# Mutating a minibinder against HisH

The target is HisH, a subunit of bacterial imidazole glycerol phosphate synthase.

Target sequence: MSDTVVIVPTGTANTASVVAAFRRAGATPKLAGEANDVEAGDRVVVPGVGSFGAAMSRIDQVGMRAALSERIDEGRPTLAICLGLQLLCTASEESPGQSGLGLVPETVTRFDDDVRVPQLGWNMVEPERGSRFLTPGWAYFANSYRLCRIPQGWVGATTDYGGRFVSALERGDVLACQFHPELSSAWGAGVLERWLTATSW

Starting binder sequence: SKPKLYAQRMREKVAEYIKLPETKQEFKKAKSEEEFIFVFMELQAFILDKHFTKEQREIYLRNSGGPHELLEFAKELVNS

Here is the predicted structure of the unmutated complex.
Amino acid sequence: MSDTVVIVPTGTANTASVVAAFRRAGATPKLAGEANDVEAGDRVVVPGVGSFGAAMSRIDQVGMRAALSERIDEGRPTLAICLGLQLLCTASEESPGQSGLGLVPETVTRFDDDVRVPQLGWNMVEPERGSRFLTPGWAYFANSYRLCRIPQGWVGATTDYGGRFVSALERGDVLACQFHPELSSAWGAGVLERWLTATSW
Amino acid sequence: SKPKLYAQRMREKVAEYIKLPETKQEFKKAKSEEEFIFVFMELQAFILDKHFTKEQREIYLRNSGGPHELLEFAKELVNS
């Protein structure tokens, strides 16, 4: 079984940290060059910080939208990080008029101003029963927008920040995290290791 | 108290690392608030891993709240 993890080039600042975290976990990270790397890859990672619209434009520029959508819809090994979770949704208030992958039929919305925005800091992740990749624990968040509802057909995790929001989604071998497992210390390393182990078929 | 001690340690370590030229340069490369925050997140996670035991970081995380004041402190140090 390949140790390779294919990283989608979303053009975001966290790619080096993601590469380092996977190397520490014993995987071999490789940047995707074309759609076939996503289609054929044993494991694909969608990193992301920054704007919803810019990331979707970049995915469209490199021709990877269809490959990502099909892969995730089929439940094949995929890890989406931070903005990467939001890209699964139909739309985001951050980028009006820009469509996401449409796999989660929801719009990502901004936190209300009754809390500090962005959420910046460590917060507790509470996975639902049935989670394959998560335990309860502290994860590092840096986000102004979030998904509010666990969609049908997905196992979710929730976090409280001025109300409950979806901090992770799981379906098949897909894990999508609003937090940064690559920066969440030993707890985050455990998430990456469990996802790697479970996807080693 | 232990929570105040660990918050002070975090603040002191942020200041120590930002004085290093390579660390300061990483912050100065940031082209946006979001990139700056990401560099800050990397630094804070590194400090927790290197300078806190497991028990100390649990106490810190449970009691410190969000790092917004620490982020502003980091901004001041980078721009000084």
């Amino acid at each position: 079984m390949s140790d390779t993890v294919v990283i989608v080039p979303t053009g975001t600042a966290n790619t080096a940290s993601v590469v380092a975290a996977f190397r520490r976990a014993g995987a071999t990270p490789k940047l995707a060059g074309e759609a076939n790397d996503v289609e054929a890859g044993d494991r694909v990672v969608v990193p992301g910080v920054g704007s919803f619209g810019a990331a979707m434009s970049r995915i469209d520029q490199v021709g990877m939208r269809a490959a990502l959508s099909e892969r995730i819809d089929e439940g094949r090994p995929t890890l989406a990080i931070c903005l990467g979770l939001q890209l699964l949704c139909t739309a985001s208030e951050e980028s009006p008029g820009q469509s996401g992958l449409g796999l989660v039929p929801e719009t990502v919305t901004r936190f209300d101003d009754d809390v500090r925005v962005p959420q910046l800091g460590w917060n507790m992740v509470e996975p639902e029963r049935g989670s394959r990749f998560l335990t309860p624990g502290w994860a590092y968040f840096a986000n102004s927008y979030r998904l509010c509802r666990i969609p049908q057909g997905w196992v979710g995790a929730t976090t409280d920040y001025g109300g409950r929001f979806v901090s992770a989604l799981e379906r098949g071998d897909v894990l999508a995290c609003q937090f940064h497992p690559e920066l969440s210390s030993a707890w985050g390393a455990g998430v990456l290791e469990r996802w790697l182990t479970a996807t080693s078929w | 108290s232990k929570p105040k001690l660990y918050a002070q340690r975090m603040r002191e370590k942020v200041a120590e690392y930002i004085k290093l030229p390579e660390t300061k340069q990483e912050f100065k490369k940031a082209k946006s608030e979001e990139e700056f925050i990401f560099v800050f997140m990397e630094l804070q996670a590194f400090i927790l891993d290197k300078h806190f035991t497991k028990e100390q970081r649990e106490i810190y995380l449970r009691n410190s709240g969000g790092p917004h004041e620490l982020l502003e402190f980091a901004k001041e140090l980078v721009n000084s």

All structures and outcomes here are computed predictions, untested by experiment.

## Step 1: Position 44

With isoleucine in place of the binder's Gln44, predicted recognition of the target is poorer than in the starting design. Gln44, on helix 3, lies against the target's Tyr140 and hydrogen-bonds to it. Isoleucine cannot make that bond and only grazes the ring, which may explain the loss. Some contacts with the target's Leu120 and Arg116 also disappear. The starting design remains the template for further mutation.

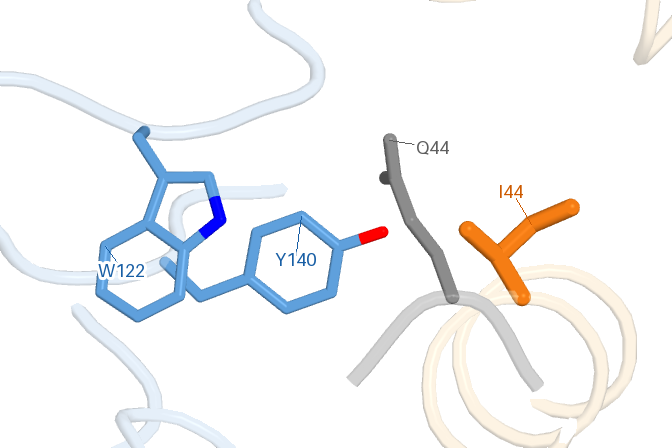
Isoleucine (orange) in place of Gln44 (gray), with the target's Trp122 and Tyr140 (blue). These views use one predicted model apiece and draw its polar contacts as dashes; a bond that most other predictions lack is treated as absent in the text.

## Step 2: Position 38

When you put tyrosine in place of Phe38, predicted affinity rises. This helix 3 ring keeps its seat against the target's Asn14, Ser17, Val49, His180 and Leu183, while the added hydroxyl hydrogen-bonds to Glu182. Gaining a polar partner while keeping the aromatic packing probably accounts for the improvement. Tyr38 joins the template.

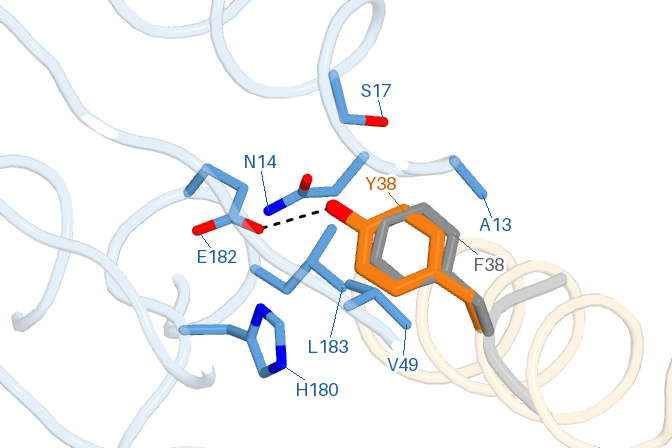
Tyrosine in place of Phe38, with target residues including Val49, His180, Glu182 and Leu183.

## Step 3: Positions 44 and 67

For phenylalanine in place of Gln44 and methionine in place of Pro67, the computed verdict is a loss. Phe44 still touches the target's Trp122 and Tyr140 but gives up the hydrogen bond. Met67, on helix 5, adds contact with Tyr140 and a backbone hydrogen bond to the target's Leu120. The missing Gln44 bond is a plausible cause, as in step 1, though neither mutation is isolated. Both are dropped.

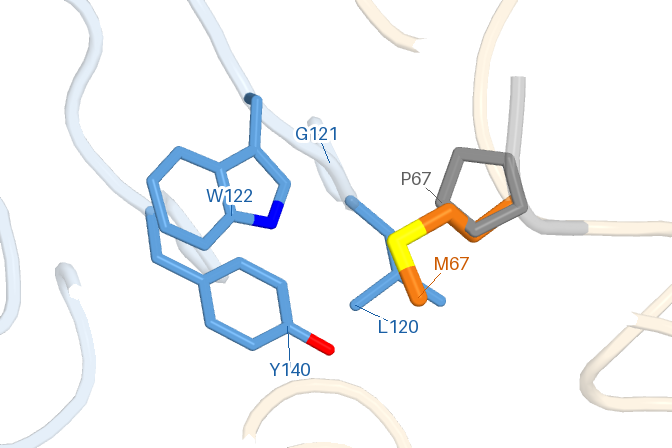
Methionine in place of Pro67, with the target's Leu120, Gly121, Trp122 and Tyr140.

## Step 4: Positions 40 and 58

Isoleucine in place of Phe40, together with lysine in place of Glu58, is expected to leave the binder far less able to bind. In the template, Phe40 on helix 3 rests against the target's Leu120, and Glu58 on helix 4 brushes its Trp138. The variant cannot be placed reliably on the target, so there are no new contacts to interpret. The template stands.

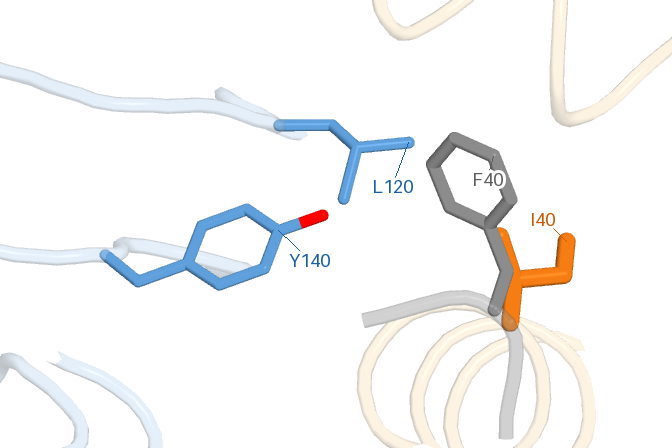
Isoleucine in place of Phe40, with the target's Leu120 and Tyr140.

## Step 5: Position 49

With lysine in place of Asp49, modelled recognition improves over the template. The contacts do not explain why: this helix 3 position trades a hydrogen bond to the target's Ser185 for a normally unfavorable approach to its positively charged Arg24. One possibility is that lysine suits a helix better than aspartate does. Lys49 is carried forward.

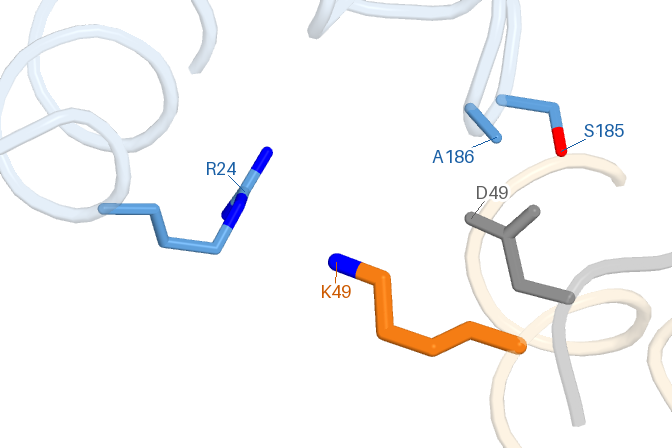
Lysine in place of Asp49, with the target's Arg24, Ser185 and Ala186.

## Step 6: Position 40

When you put tyrosine in place of Phe40, predicted affinity roughly holds. In the current template, Phe40 only skims the target's Leu120 and Tyr140. Tyrosine settles against Leu120, and the binder's Glu35 gains contact with the target's Ala13, without evident benefit. Either aromatic ring seems adequate, and the template keeps Phe40.

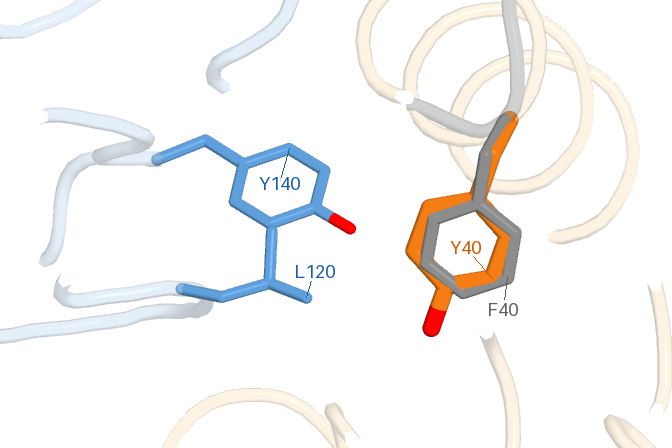
Tyrosine in place of Phe40, with the target's Leu120 and Tyr140.

## Step 7: Position 71

For proline in place of Leu71, the predicted verdict is a large loss. Leu71 makes a hydrophobic contact with the target's Leu120, whereas the variant has no dependable bound arrangement. Proline lacks the backbone hydrogen used in helical bonding, so it may distort helix 5 as well as remove that contact. Leu71 stays.

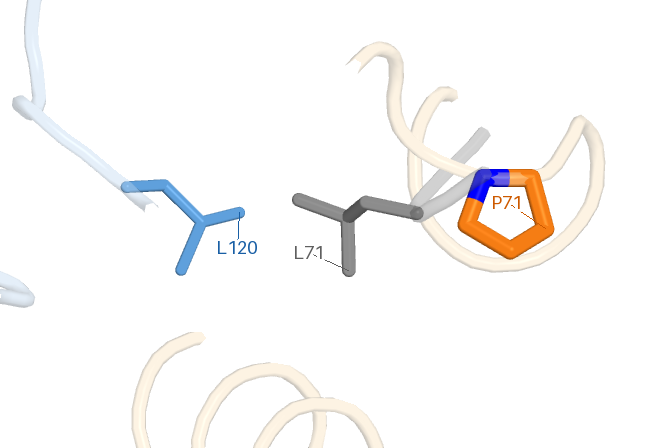
Proline in place of Leu71, with the target's Leu120.

## Step 8: Position 40

Threonine in place of Phe40 is expected to leave the binder much less able to bind. The ring's light touch on the target's Leu120 and Tyr140 gives way to no consistent contact. The binder's Ala45 and Arg62 also lose the target's Leu183 and Trp138, respectively. So large an effect from a marginal contact suggests that the ring supports the binder's own shape, which a small, beta-branched residue may fail to do. Phe40 is retained.

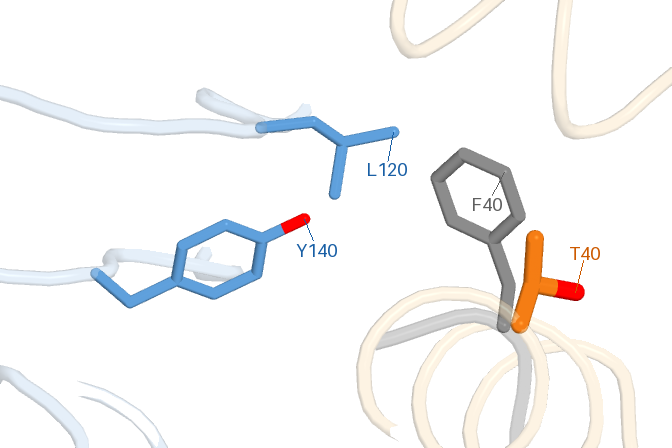
Threonine in place of Phe40, with the target's Leu120 and Tyr140.

## Step 9: Positions 49 and 67

With glutamate in place of Lys49 and tyrosine in place of Pro67, predicted recognition about equals the template's. Glu49 removes the like-charge pairing with the target's Arg24 and hydrogen-bonds to its Ser185. Tyr67 keeps proline's contacts with the target's Leu120 and Gly121 and adds Trp122. These attractive-looking contacts bring no net gain, whether because both mutations are neutral or because they cancel. Neither is kept.

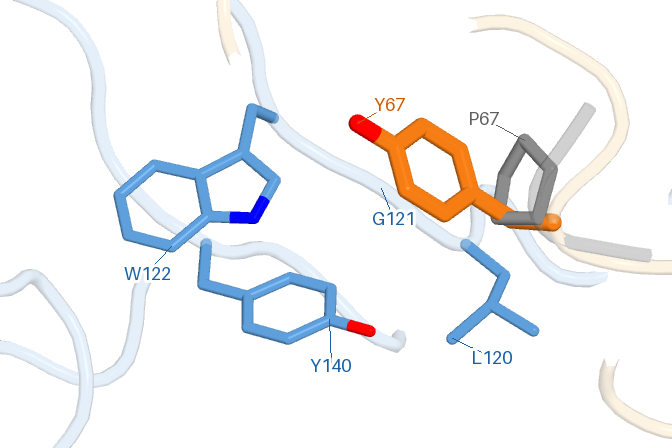
Tyrosine in place of Pro67, with the target's Leu120, Gly121, Trp122 and Tyr140.

## Step 10: Position 49

When you put arginine in place of Lys49, computed affinity stays about level. Both long side chains hold a positive charge near the target's Arg24, so the local chemistry probably changes little. Added packing between the binder's Glu42 and the target's Ser17 makes no clear difference. Lys49 remains.

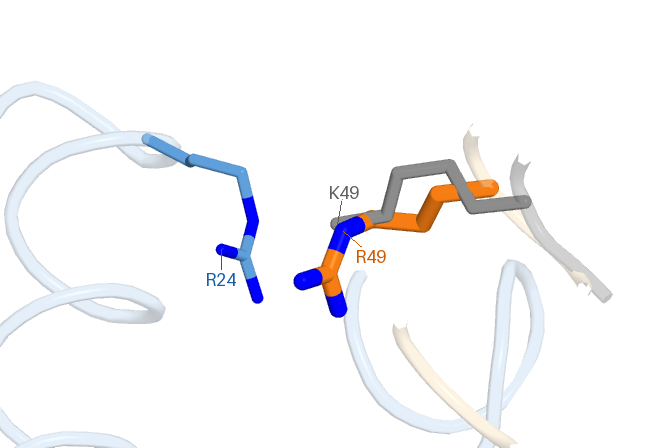
Arginine in place of Lys49, with the target's Arg24.

## Step 11: Positions 38 and 71

For phenylalanine in place of Tyr38 and asparagine in place of Leu71, the modelled verdict is a heavy loss. Phe38 forfeits the hydrogen bond to the target's Glu182. Asn71 still meets the target's Leu120, but offers a polar amide to a hydrophobic surface, and new Leu120 contacts from the binder's Ile37, Phe40 and Met41 do not compensate. Step 2 suggests that the missing hydroxyl costs something, and asparagine may add to the damage. The template is unchanged.

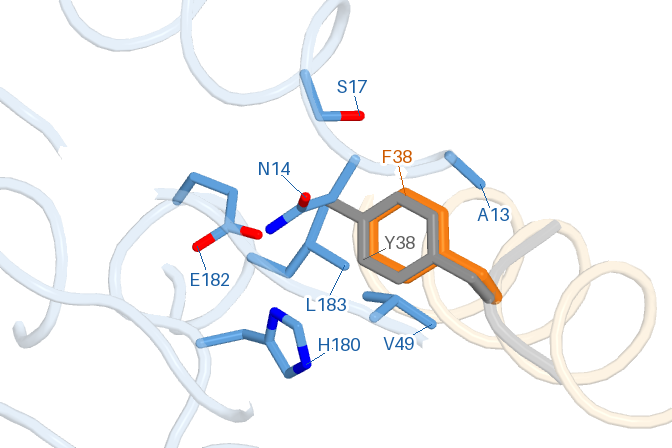
Phenylalanine in place of Tyr38, with target residues including Val49, His180, Glu182 and Leu183.

## Step 12: Position 48

Isoleucine in place of Leu48 is expected to leave the binder about as able to bind as before. Both isomers reach from helix 3 to the target's Trp122, whose broad ring apparently accepts either hydrophobic shape. The template keeps Leu48.

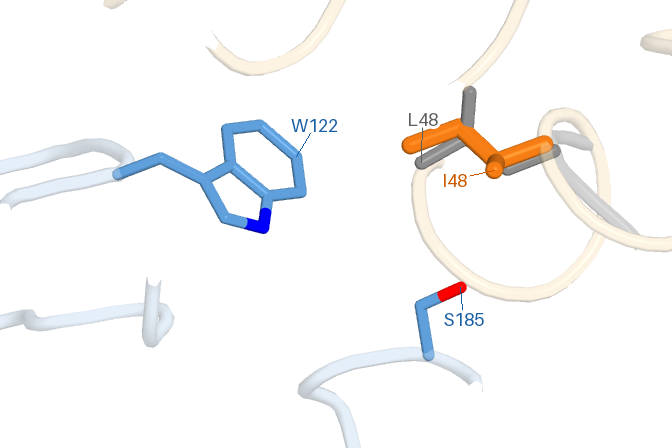
Isoleucine in place of Leu48, with the target's Trp122 and Ser185.

## Step 13: Position 49

With histidine in place of Lys49, modelled recognition is on a par with the template's. The like-charge pairing with the target's Arg24 disappears, and histidine finds no lasting partner. Since histidine is mostly uncharged, the gain in step 5 may owe more to removing aspartate than to adding a positive charge. Lys49 stays.

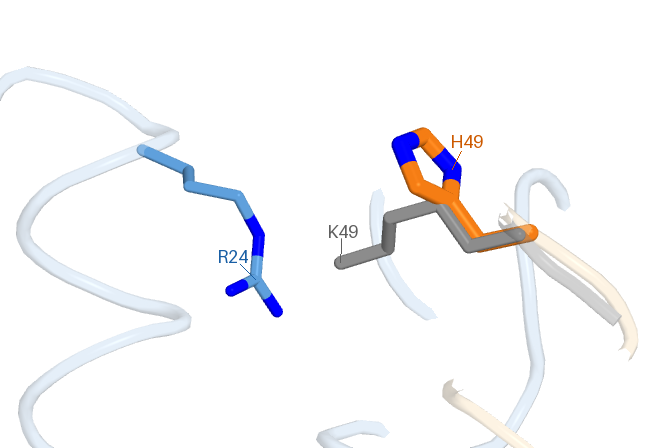
Histidine in place of Lys49, with the target's Arg24.

## Step 14: Positions 61 and 67

When you put glutamate in place of Leu61 and glutamine in place of Pro67, predicted affinity rises. On helix 4, Glu61 keeps leucine's contact with the target's Trp122 but lets go of Trp138. Gln67 stays against the target's Leu120, leaves Gly121 and hydrogen-bonds to Tyr140.

Nearby, the binder's loop residue Ser64 now lies against Trp122 and hydrogen-bonds to its backbone, while the binder's Arg57 reaches the target's Ser185. The new hydrogen bonds plausibly help, but neither mutation can be credited alone. Both enter the template.

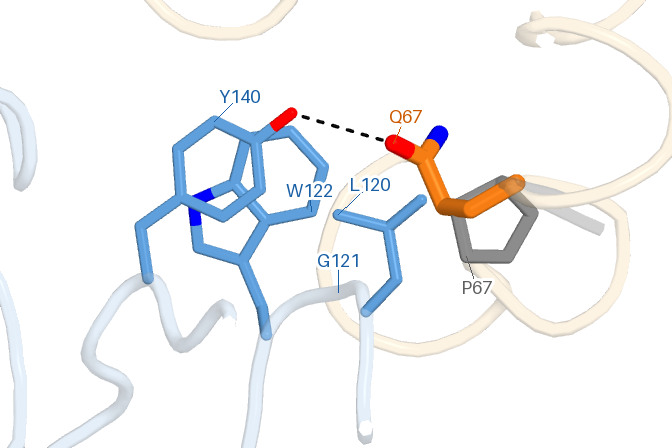
Glutamine in place of Pro67, with the target's Leu120, Gly121, Trp122 and Tyr140.

## Step 15: Position 34

For alanine in place of Glu34, the computed verdict is neutral. Glu34, on helix 3, leans on the target's Gly50 and sits near its similarly charged Glu94. Alanine removes the charge but scarcely reaches Gly50, so reduced repulsion may be offset by lost packing. Glu34 is retained.

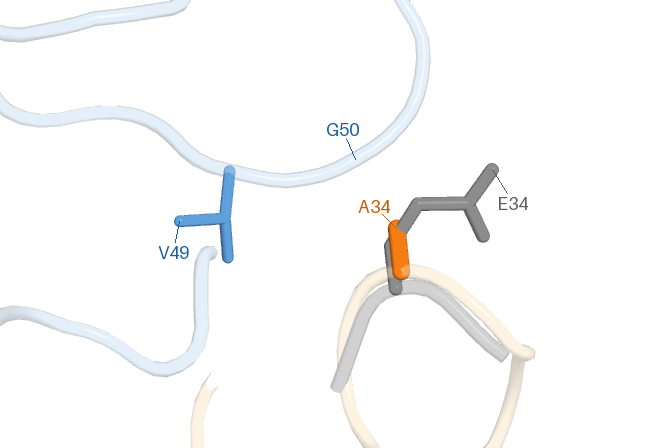
Alanine in place of Glu34, with the target's Val49 and Gly50.

## The resulting design

The best design is the template from step 14, which carries Tyr38, Lys49, Glu61 and Gln67. It ranks far above the start in the predictions, and its interface is modelled with confidence.

Final binder sequence: SKPKLYAQRMREKVAEYIKLPETKQEFKKAKSEEEFIYVFMELQAFILKKHFTKEQREIYERNSGGQHELLEFAKELVNS

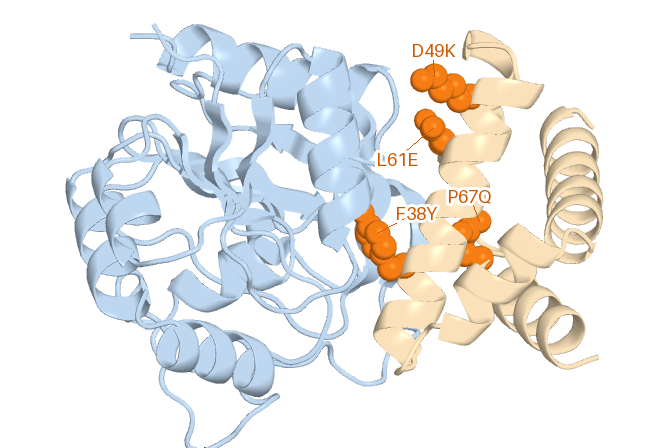
The final complex, with the target pale blue, the binder pale orange and side chains that differ from the start as orange spheres.

## What this target wants from a binder

The predictions favor an interface built around helix 3. Tyrosine is preferred at binder position 38, where it packs against the target's Val49, His180 and Leu183 and hydrogen-bonds to Glu182. Glutamine suits position 44, bonding to the target's Tyr140, and either leucine or isoleucine at 48 covers its Trp122. The binder's Met41, Glu42 and Ala45 also contact Leu183, though no alternatives are tested.

Beyond that helix, the favored binder pairs Glu61 with Gln67, which gives Tyr140 another polar partner, and keeps hydrophobic Leu71 against the target's Leu120. Position 40 appears to need an aromatic ring despite its marginal contact, while position 49 accepts lysine, arginine or histidine.

The predictions argue against aspartate at 49, hydrophobic replacements at 44, beta-branched residues at 40, and proline or asparagine at 71. Of these, Phe44, Ile40 and Asn71 appear only alongside another mutation, so the case against them is less certain.